The target is a CN hydrolase domain-containing protein from Helicobacter.

Target sequence: MKIAALQLSLEKSQKEIKNYLEIAHSQKVKLILFGEYFFGSFFKTLEQTKKSQLVSKIETQNKNLIALSNEYPMIFVSPILEIVGTKIYKSIAIINKGKALKYRAQRLMPYEHWNEARFFANTLPKLIKTPPIFNAGGFKFSVLFGYELHFDEFWLKFKQNNVDCVLLASASTFDSSLRWRNIIKMRAFLNSSYILRANRIGQYQDAITQTLWNFYGDSLLANPNGEIDDCLGDREELLIVTLDKKYLKEIKECWKFR

Starting minibinder sequence: RRRRRRRSKDDAKEFLENQYEWYKEFFEQSPDPEEAEEFIKKYEKIFKEFEKHEDDDGDDDDLEDIIDELFEMLQEYFFDDDE

A model of the two together, with the target as the first chain:
Amino acid sequence: MKIAALQLSLEKSQKEIKNYLEIAHSQKVKLILFGEYFFGSFFKTLEQTKKSQLVSKIETQNKNLIALSNEYPMIFVSPILEIVGTKIYKSIAIINKGKALKYRAQRLMPYEHWNEARFFANTLPKLIKTPPIFNAGGFKFSVLFGYELHFDEFWLKFKQNNVDCVLLASASTFDSSLRWRNIIKMRAFLNSSYILRANRIGQYQDAITQTLWNFYGDSLLANPNGEIDDCLGDREELLIVTLDKKYLKEIKECWKFR
Amino acid sequence: RRRRRRRSKDDAKEFLENQYEWYKEFFEQSPDPEEAEEFIKKYEKIFKEFEKHEDDDGDDDDLEDIIDELFEMLQEYFFDDDE
Repeated sequence: MKIAALQLSLEKSQKEIKNYLEIAHSQKVKLILFGEYFFGSFFKTLEQTKKSQLVSKIETQNKNLIALSNEYPMIFVSPILEIVGTKIYKSIAIINKGKALKYRAQRLMPYEHWNEARFFANTLPKLIKTPPIFNAGGFKFSVLFGYELHFDEFWLKFKQNNVDCVLLASASTFDSSLRWRNIIKMRAFLNSSYILRANRIGQYQDAITQTLWNFYGDSLLANPNGEIDDCLGDREELLIVTLDKKYLKEIKECWKFR
Repeated sequence: RRRRRRRSKDDAKEFLENQYEWYKEFFEQSPDPEEAEEFIKKYEKIFKEFEKHEDDDGDDDDLEDIIDELFEMLQEYFFDDDE
């Protein structure tokens, strides 16, 4: 099964995104994954914008995402923002045939410099619920946010429920690329699952603090044996990878972790 | 024969209920909301009948097969690829 991650910088036009979607579709890609804050403003800009202005902008972005999924018939897996009244939720949309399945993040970053827990209205339960599972191309998929990668409970649930591939939407930055690679490889190994990770590249300068945020890319596929099958490094590109059902079965039988 | 599935009857039921909650929002976002509402009513009716019979089955394999069928029903409606 061919799947893809799209790694772009912050300033890409709709036309440029469509050019990559055309390539993915022509290559018979069945599912495409986007990183956190891909279709819109980075978190720091959201914090600095009036909520009244955000509502209209988010609704337009979500409408445009559905339109893209209808134009390019493949499963779209993308972080989105959800608006309910005055509340904003951090979610992943799984879009197929104009229908959107949604997952709300269950763990949010509480860091002073990047405080998603203060901004988003998500319920942060003591005990997590297994994220949505769906079947496509003979594989069981689920979804996860970058911060949630770090919490063992999700991986226990994925193992117990025979998840074959975790779609990891991330926005990792600063000097953290080796740590992220090491965690992703170990999660893939211990769960005998693929992990497709989407990140972004480019720089964001906070208009108030002048802090420079550098997104280093490194969108990648980790295989069930805990190895990196392919990665993008720091380039703008479409990562097209193939999930191998036979190899997955061989690794599951070899290690018997699940 | 196999060891038990490593998932208790309560764990399997909790899993299905949690998955249904995610999928229910998916129905609400359907491009045909009337069709989605009819499907939700059908699913919930079958799930209620399943709940009434789960303790009477007496075999964990039969219960797990029913749970897998209900979960497959959700996915077929949204991810049916005819493949």

All structures and binding effects described here are computed predictions, not experimental observations.

## Variant 1: F78M

In the F78M variant, predicted binding is about as strong as in the starting design, which remains the reference. Both residues hydrogen-bond through their backbone to target N96. Methionine trades the ring's contact with target K99 for contacts with target I94, I95, N96, A100 and L101, but touching more residues brings no evident advantage.

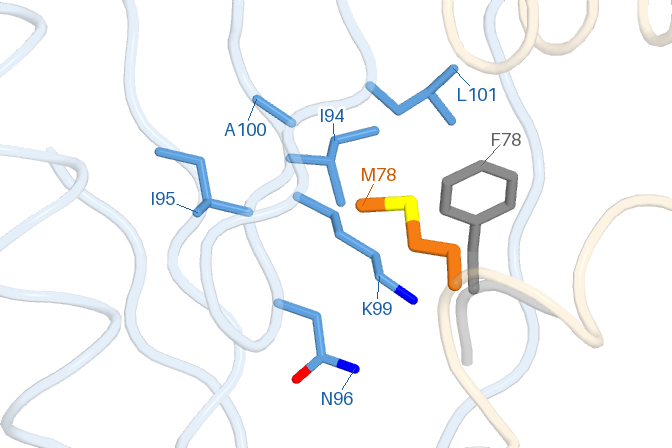
Binder edit F78M near target I94, N96, K99 and L101, with the old side chain gray, the new one orange and target residues blue. These views use one predicted model apiece and draw its polar contacts as dashes; only those that persist from model to model count as bonds in the text.

## Variant 2: P31S

The predicted effect of P31S is neutral for binding. Neither residue at this loop position makes steady contact with the target, and binder Q75 loses its contact with target F134 at no apparent cost.

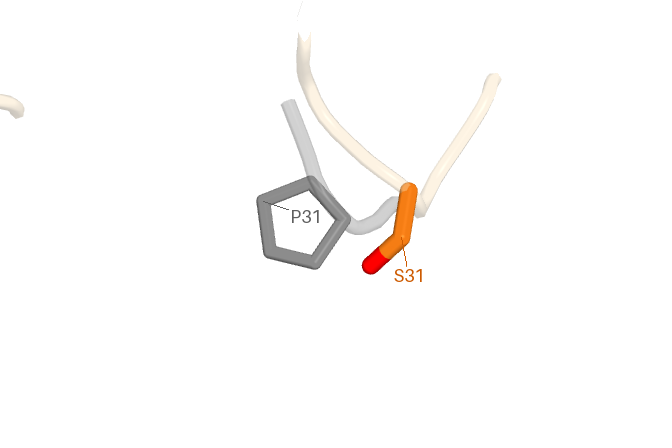
Binder edit P31S, with the old binder overlaid on the new pose and no target residue near enough to draw.

## Variant 3: Q19M and Q29E

For Q19M with Q29E, the model predicts impaired binding. Binder Q19, in helix 1, hydrogen-bonds to the backbone of target T130, P131 and I133. Methionine rests against the same loop without those bonds, which probably outweighs the salt bridge that binder E29 gains with target K102, although the edits are not separated.

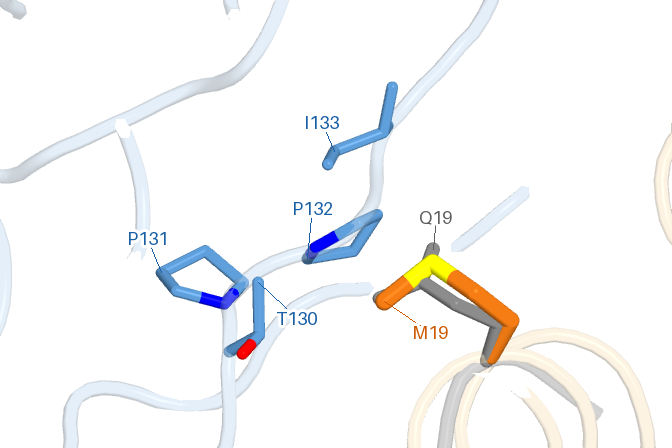
Binder edit Q19M beside target T130, P131, P132 and I133.

## Variant 4: E25N and S30V

The variant carrying E25N and S30V shows essentially no change in computed affinity. Asparagine removes a negative charge from the vicinity of target E82, but neither new residue engages the target steadily. The like-charge pairing therefore seems a minor liability at most.

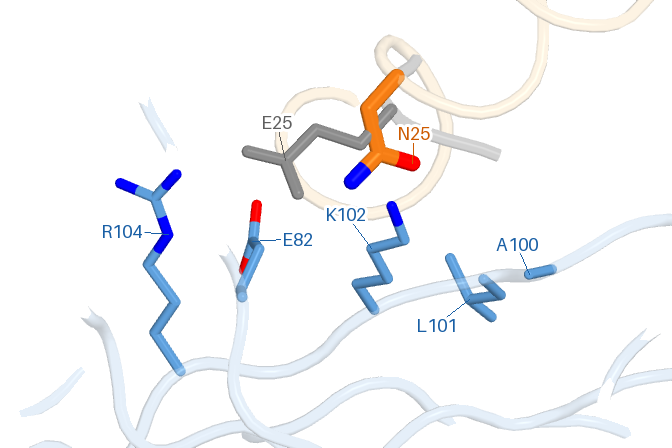
Binder edit E25N with target E82, A100, L101, K102 and R104.

## Variant 5: Q75L

With Q75L, the modelled association is about as strong as in the reference. Binder Q75, in helix 3, lies against target F134 and hydrogen-bonds to target N135, whereas leucine only grazes the latter. New salt bridges, from binder E35 to target K99 and binder D68 to target K140, may compensate.

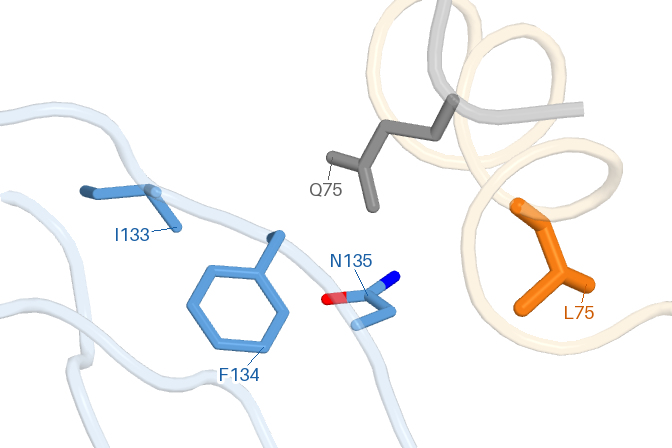
Binder edit Q75L beside target I133, F134 and N135.

## Variant 6: Q19V

The predicted effect of Q19V is strongly unfavorable, and the binder can no longer be placed reliably on the target. Valine is short, branched and nonpolar, so it plausibly lacks both the reach and the amide with which glutamine grips the backbone of target T130, P131 and I133.

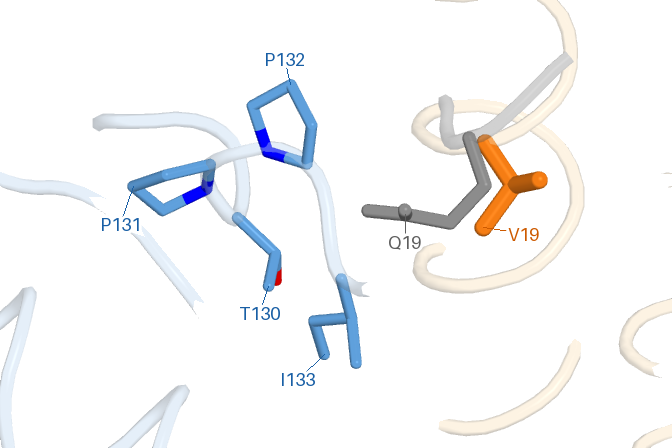
Binder edit Q19V with target residues T130 to I133.

## Variant 7: N18D

For N18D, the model predicts essentially unaltered binding. Aspartate, similar in shape to asparagine, keeps this helix 1 position against target K129. It also adds a hydrogen bond to the backbone of target T130, without discernible benefit.

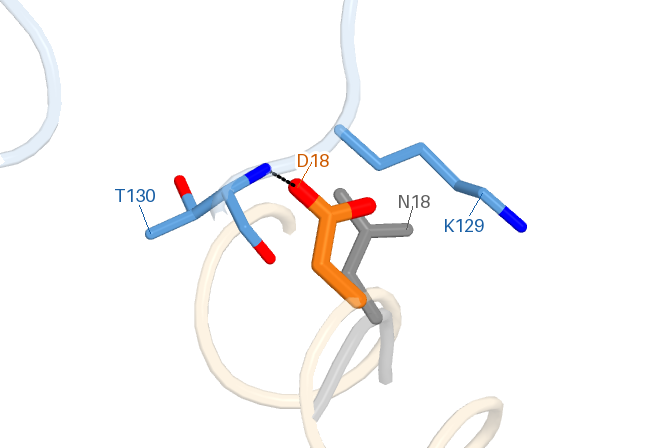
Binder edit N18D beside target K129 and T130.

## Variant 8: Y23W and Q75D

The variant combining Y23W and Q75D shows a large gain in predicted affinity and becomes the reference, carrying both edits forward. In helix 1, tryptophan keeps tyrosine's contact with target L101 and its hydrogen bond to the backbone of target I133, while the larger ring also lies against target I133 and F134. In helix 3, binder D75 pairs backbone to backbone with target N135, contacts target A136 and hydrogen-bonds to the backbone of target G137 and G138. Backbone NH groups in such glycine turns are natural partners for a carboxylate.

The pose also shifts, bringing binder W22 onto target L101 and T130, and binder F26 onto target N96. Neither edit can be credited alone.

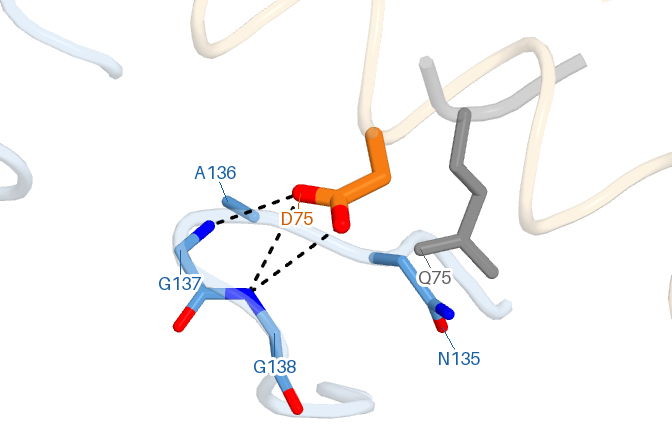
Binder edit Q75D near target N135, A136, G137 and G138, with the old binder overlaid on the new pose.

## Variant 9: Q19A and Q29E

Together, Q19A and Q29E are predicted to be strongly unfavorable, leaving no dependable model of the complex. Alanine cannot reproduce glutamine's bonds to the target backbone, the likeliest cause given the other edits at binder position 19. Replacing binder Q29 may contribute, since in this reference it contacts target K99 and hydrogen-bonds to the backbone of target A100.

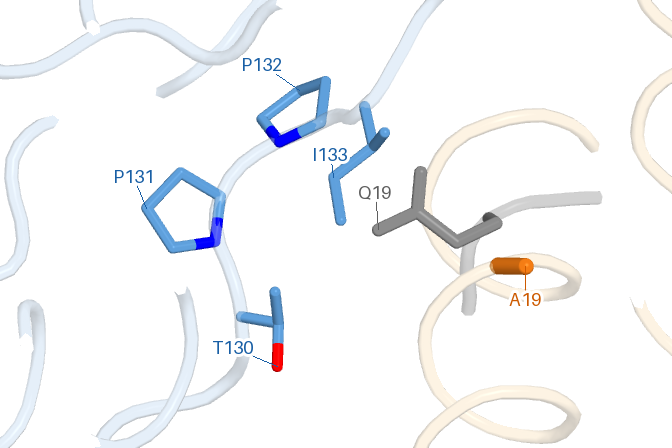
Binder edit Q19A with target residues T130 to I133.

## Variant 10: R3Q and N18S

For R3Q with N18S, the model predicts impaired binding. Binder position 3, in a loop, has no lasting target contact before or after, whereas serine gives up asparagine's contact with target K129. This points tentatively to N18S.

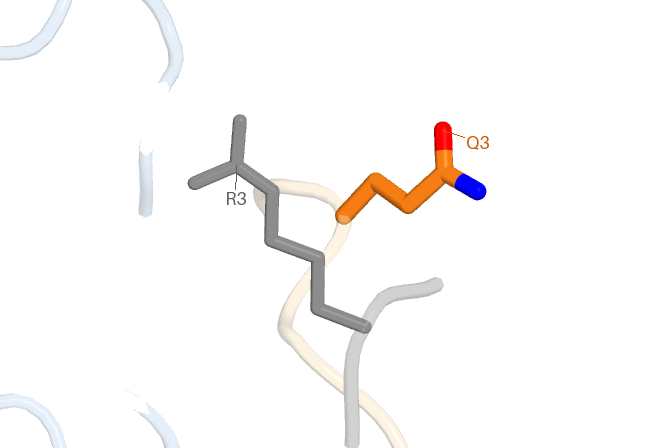
Binder edit R3Q, with the old binder overlaid on the new pose and no target residue near enough to draw.

## Variant 11: N18S

N18S alone produces a loss in computed affinity, so it could account for the preceding result. Serine only brushes target K129, and binder D75 again loses its backbone bond to target N135. Since aspartate is tolerated in the starting design, reach may matter more here than charge.

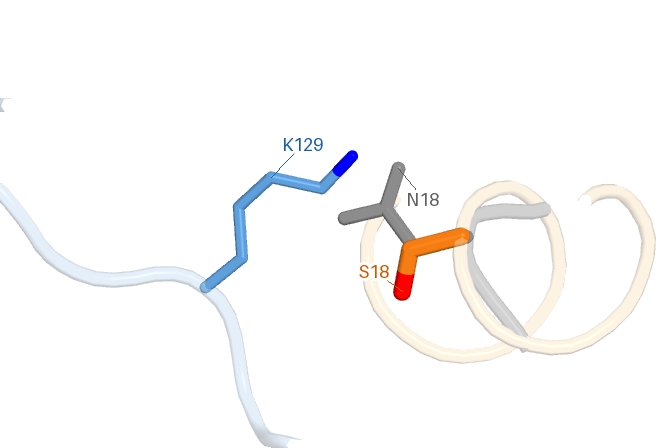
Binder edit N18S beside target K129.

## Variant 12: F79L

In the F79L variant, predicted binding is about as strong as in the reference. The phenylalanine, in the binder's terminal loop, rests on target G137, while leucine finds no steady partner. That contact appears dispensable, and the edit is not retained.

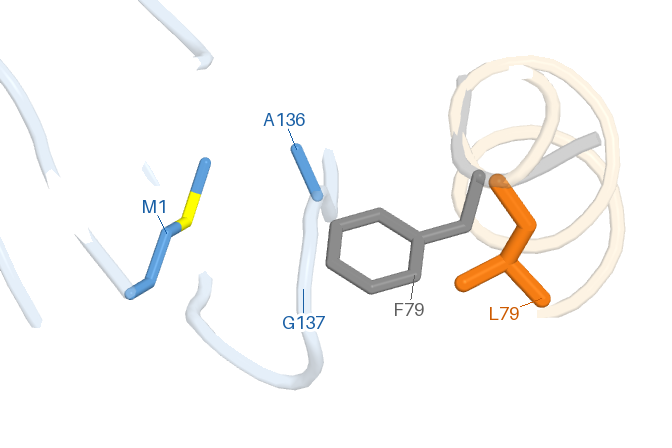
Binder edit F79L with target M1, A136 and G137.

## Variant 13: F71D and Y77S

The modelled effect of F71D with Y77S, both in helix 3, is strongly unfavorable. Aspartate forms a salt bridge with target K140 but removes the ring covering target I133 and N135. Serine loses tyrosine's hydrogen bond to target K99, and the pose shifts. An ion pair seems poor compensation, although either edit could be responsible.

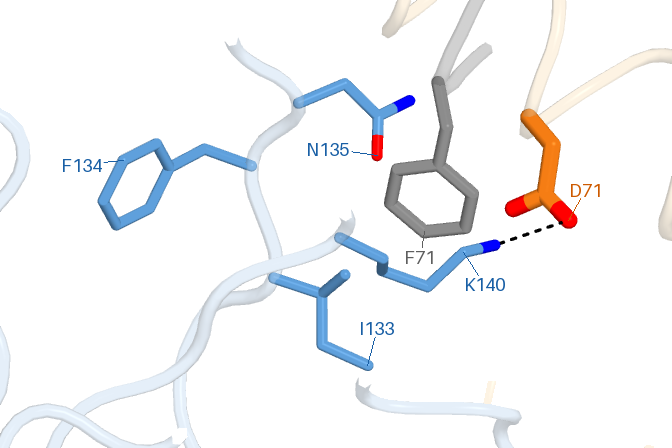
Binder edit F71D near target I133, F134, N135 and K140.

## Variant 14: E25L and L74M

For E25L with L74M, the model predicts severely impaired binding. Binder L74, in helix 3, sits against target F134, whereas methionine only skims target I133. Binder position 25 loses its marginal contact with target A100 and K102, and the pose changes, drawing binder W22 off target L101 and T130. Leucine's fit at binder position 74 may help seat the helices, but its role is not isolated.

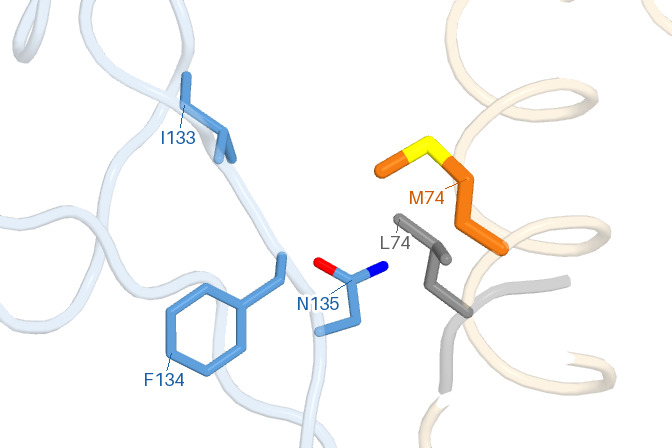
Binder edit L74M beside target I133, F134 and N135.

## Variant 15: F71Y

The F71Y variant shows a loss in predicted affinity. Tyrosine keeps the contacts with target I133 and N135 and also reaches target K140, which loses its salt bridge to binder D68. The added hydroxyl may disturb that pairing or sit poorly beside a nonpolar patch.

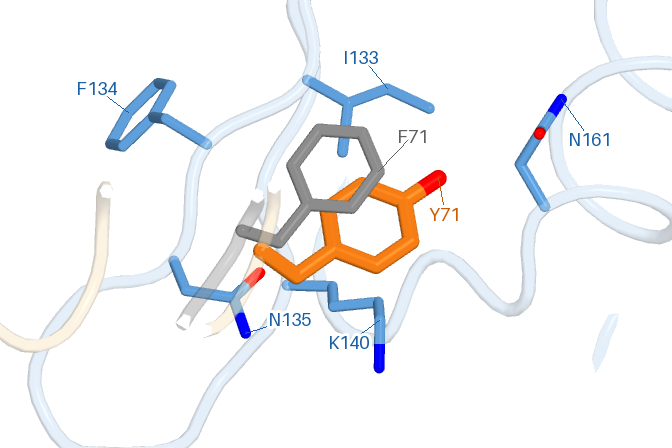
Binder edit F71Y with target I133, F134, N135, K140 and N161.

## Variant 16: F27L

The computed effect of F27L is strongly unfavorable. Binder F27 scarcely reaches target K99 and leucine makes no steady contact, so this position's own contacts do not explain the result. The ring may instead support helix 1 from within the binder: without it the pose shifts, and binder W23 loses its hydrogen bond to target I133.

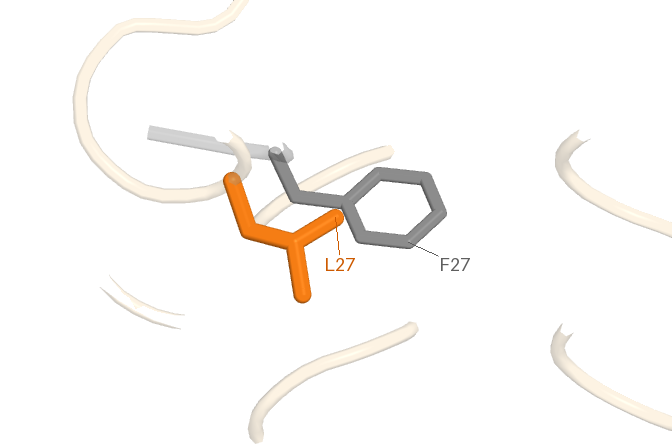
Binder edit F27L, with the old binder overlaid on the new pose and no target residue near enough to draw.

## Variant 17: F78L

In the F78L variant, predicted binding is stronger than in the reference, and the edit is kept. Leucine preserves the contacts with target I75, N96 and F134 while releasing target A136. Neighboring binder Y77 now lies against target K97 and K99 and hydrogen-bonds through its backbone to the former. The compact, branched side chain may let the end of helix 3 settle more closely.

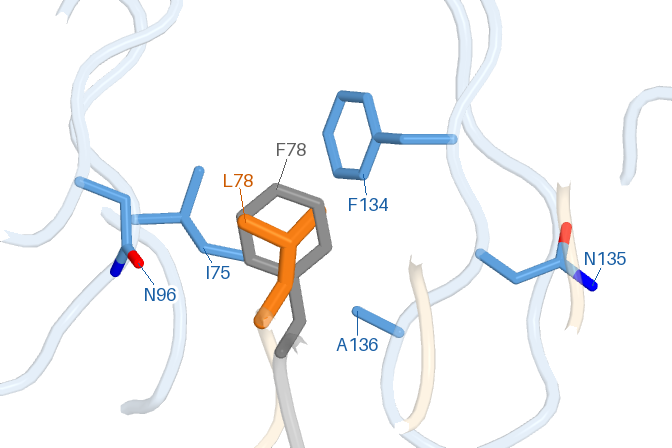
Binder edit F78L near target I75, N96, F134, N135 and A136.

## The resulting design

The best design carries Y23W, Q75D and F78L and is predicted to bind far better than the starting design, through a confidently modelled interface.

Final sequence: RRRRRRRSKDDAKEFLENQYEWWKEFFEQSPDPEEAEEFIKKYEKIFKEFEKHEDDDGDDDDLEDIIDELFEMLDEYLFDDDE

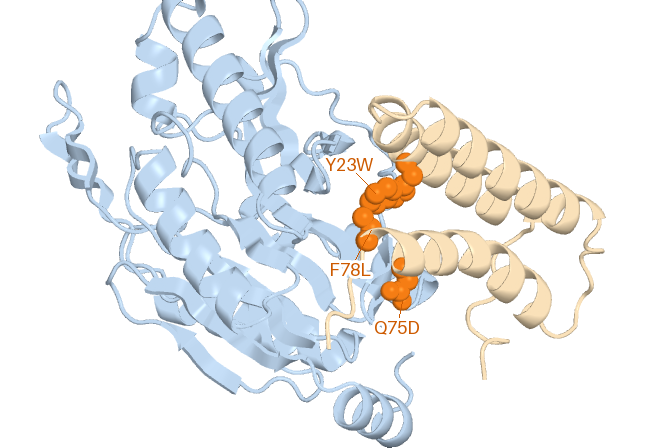
The final complex, with the target pale blue, the binder pale orange and side chains that differ from the start as orange spheres.

The predictions favor a binder that follows target residues K129 to G138, hydrogen-bonding to their backbone and covering their nonpolar side chains. In binder helix 1, this means glutamine at 19, an asparagine-sized residue at 18, and aromatic rings at 22, 23 and 26 around target L101. In binder helix 3, it means phenylalanine at 71 over target I133, and leucine at 78, and probably 74, against target F134. Binder W23 and D75, the latter facing the target's glycine turn, are favored as a pair.

The predictions disfavor replacing the amide of binder Q19 with a nonpolar group, shortening binder N18, or making binder F71 more polar. They also argue against trading backbone hydrogen bonds or nonpolar contacts for salt bridges, and against shrinking binder F27, which appears to matter despite hardly meeting the target.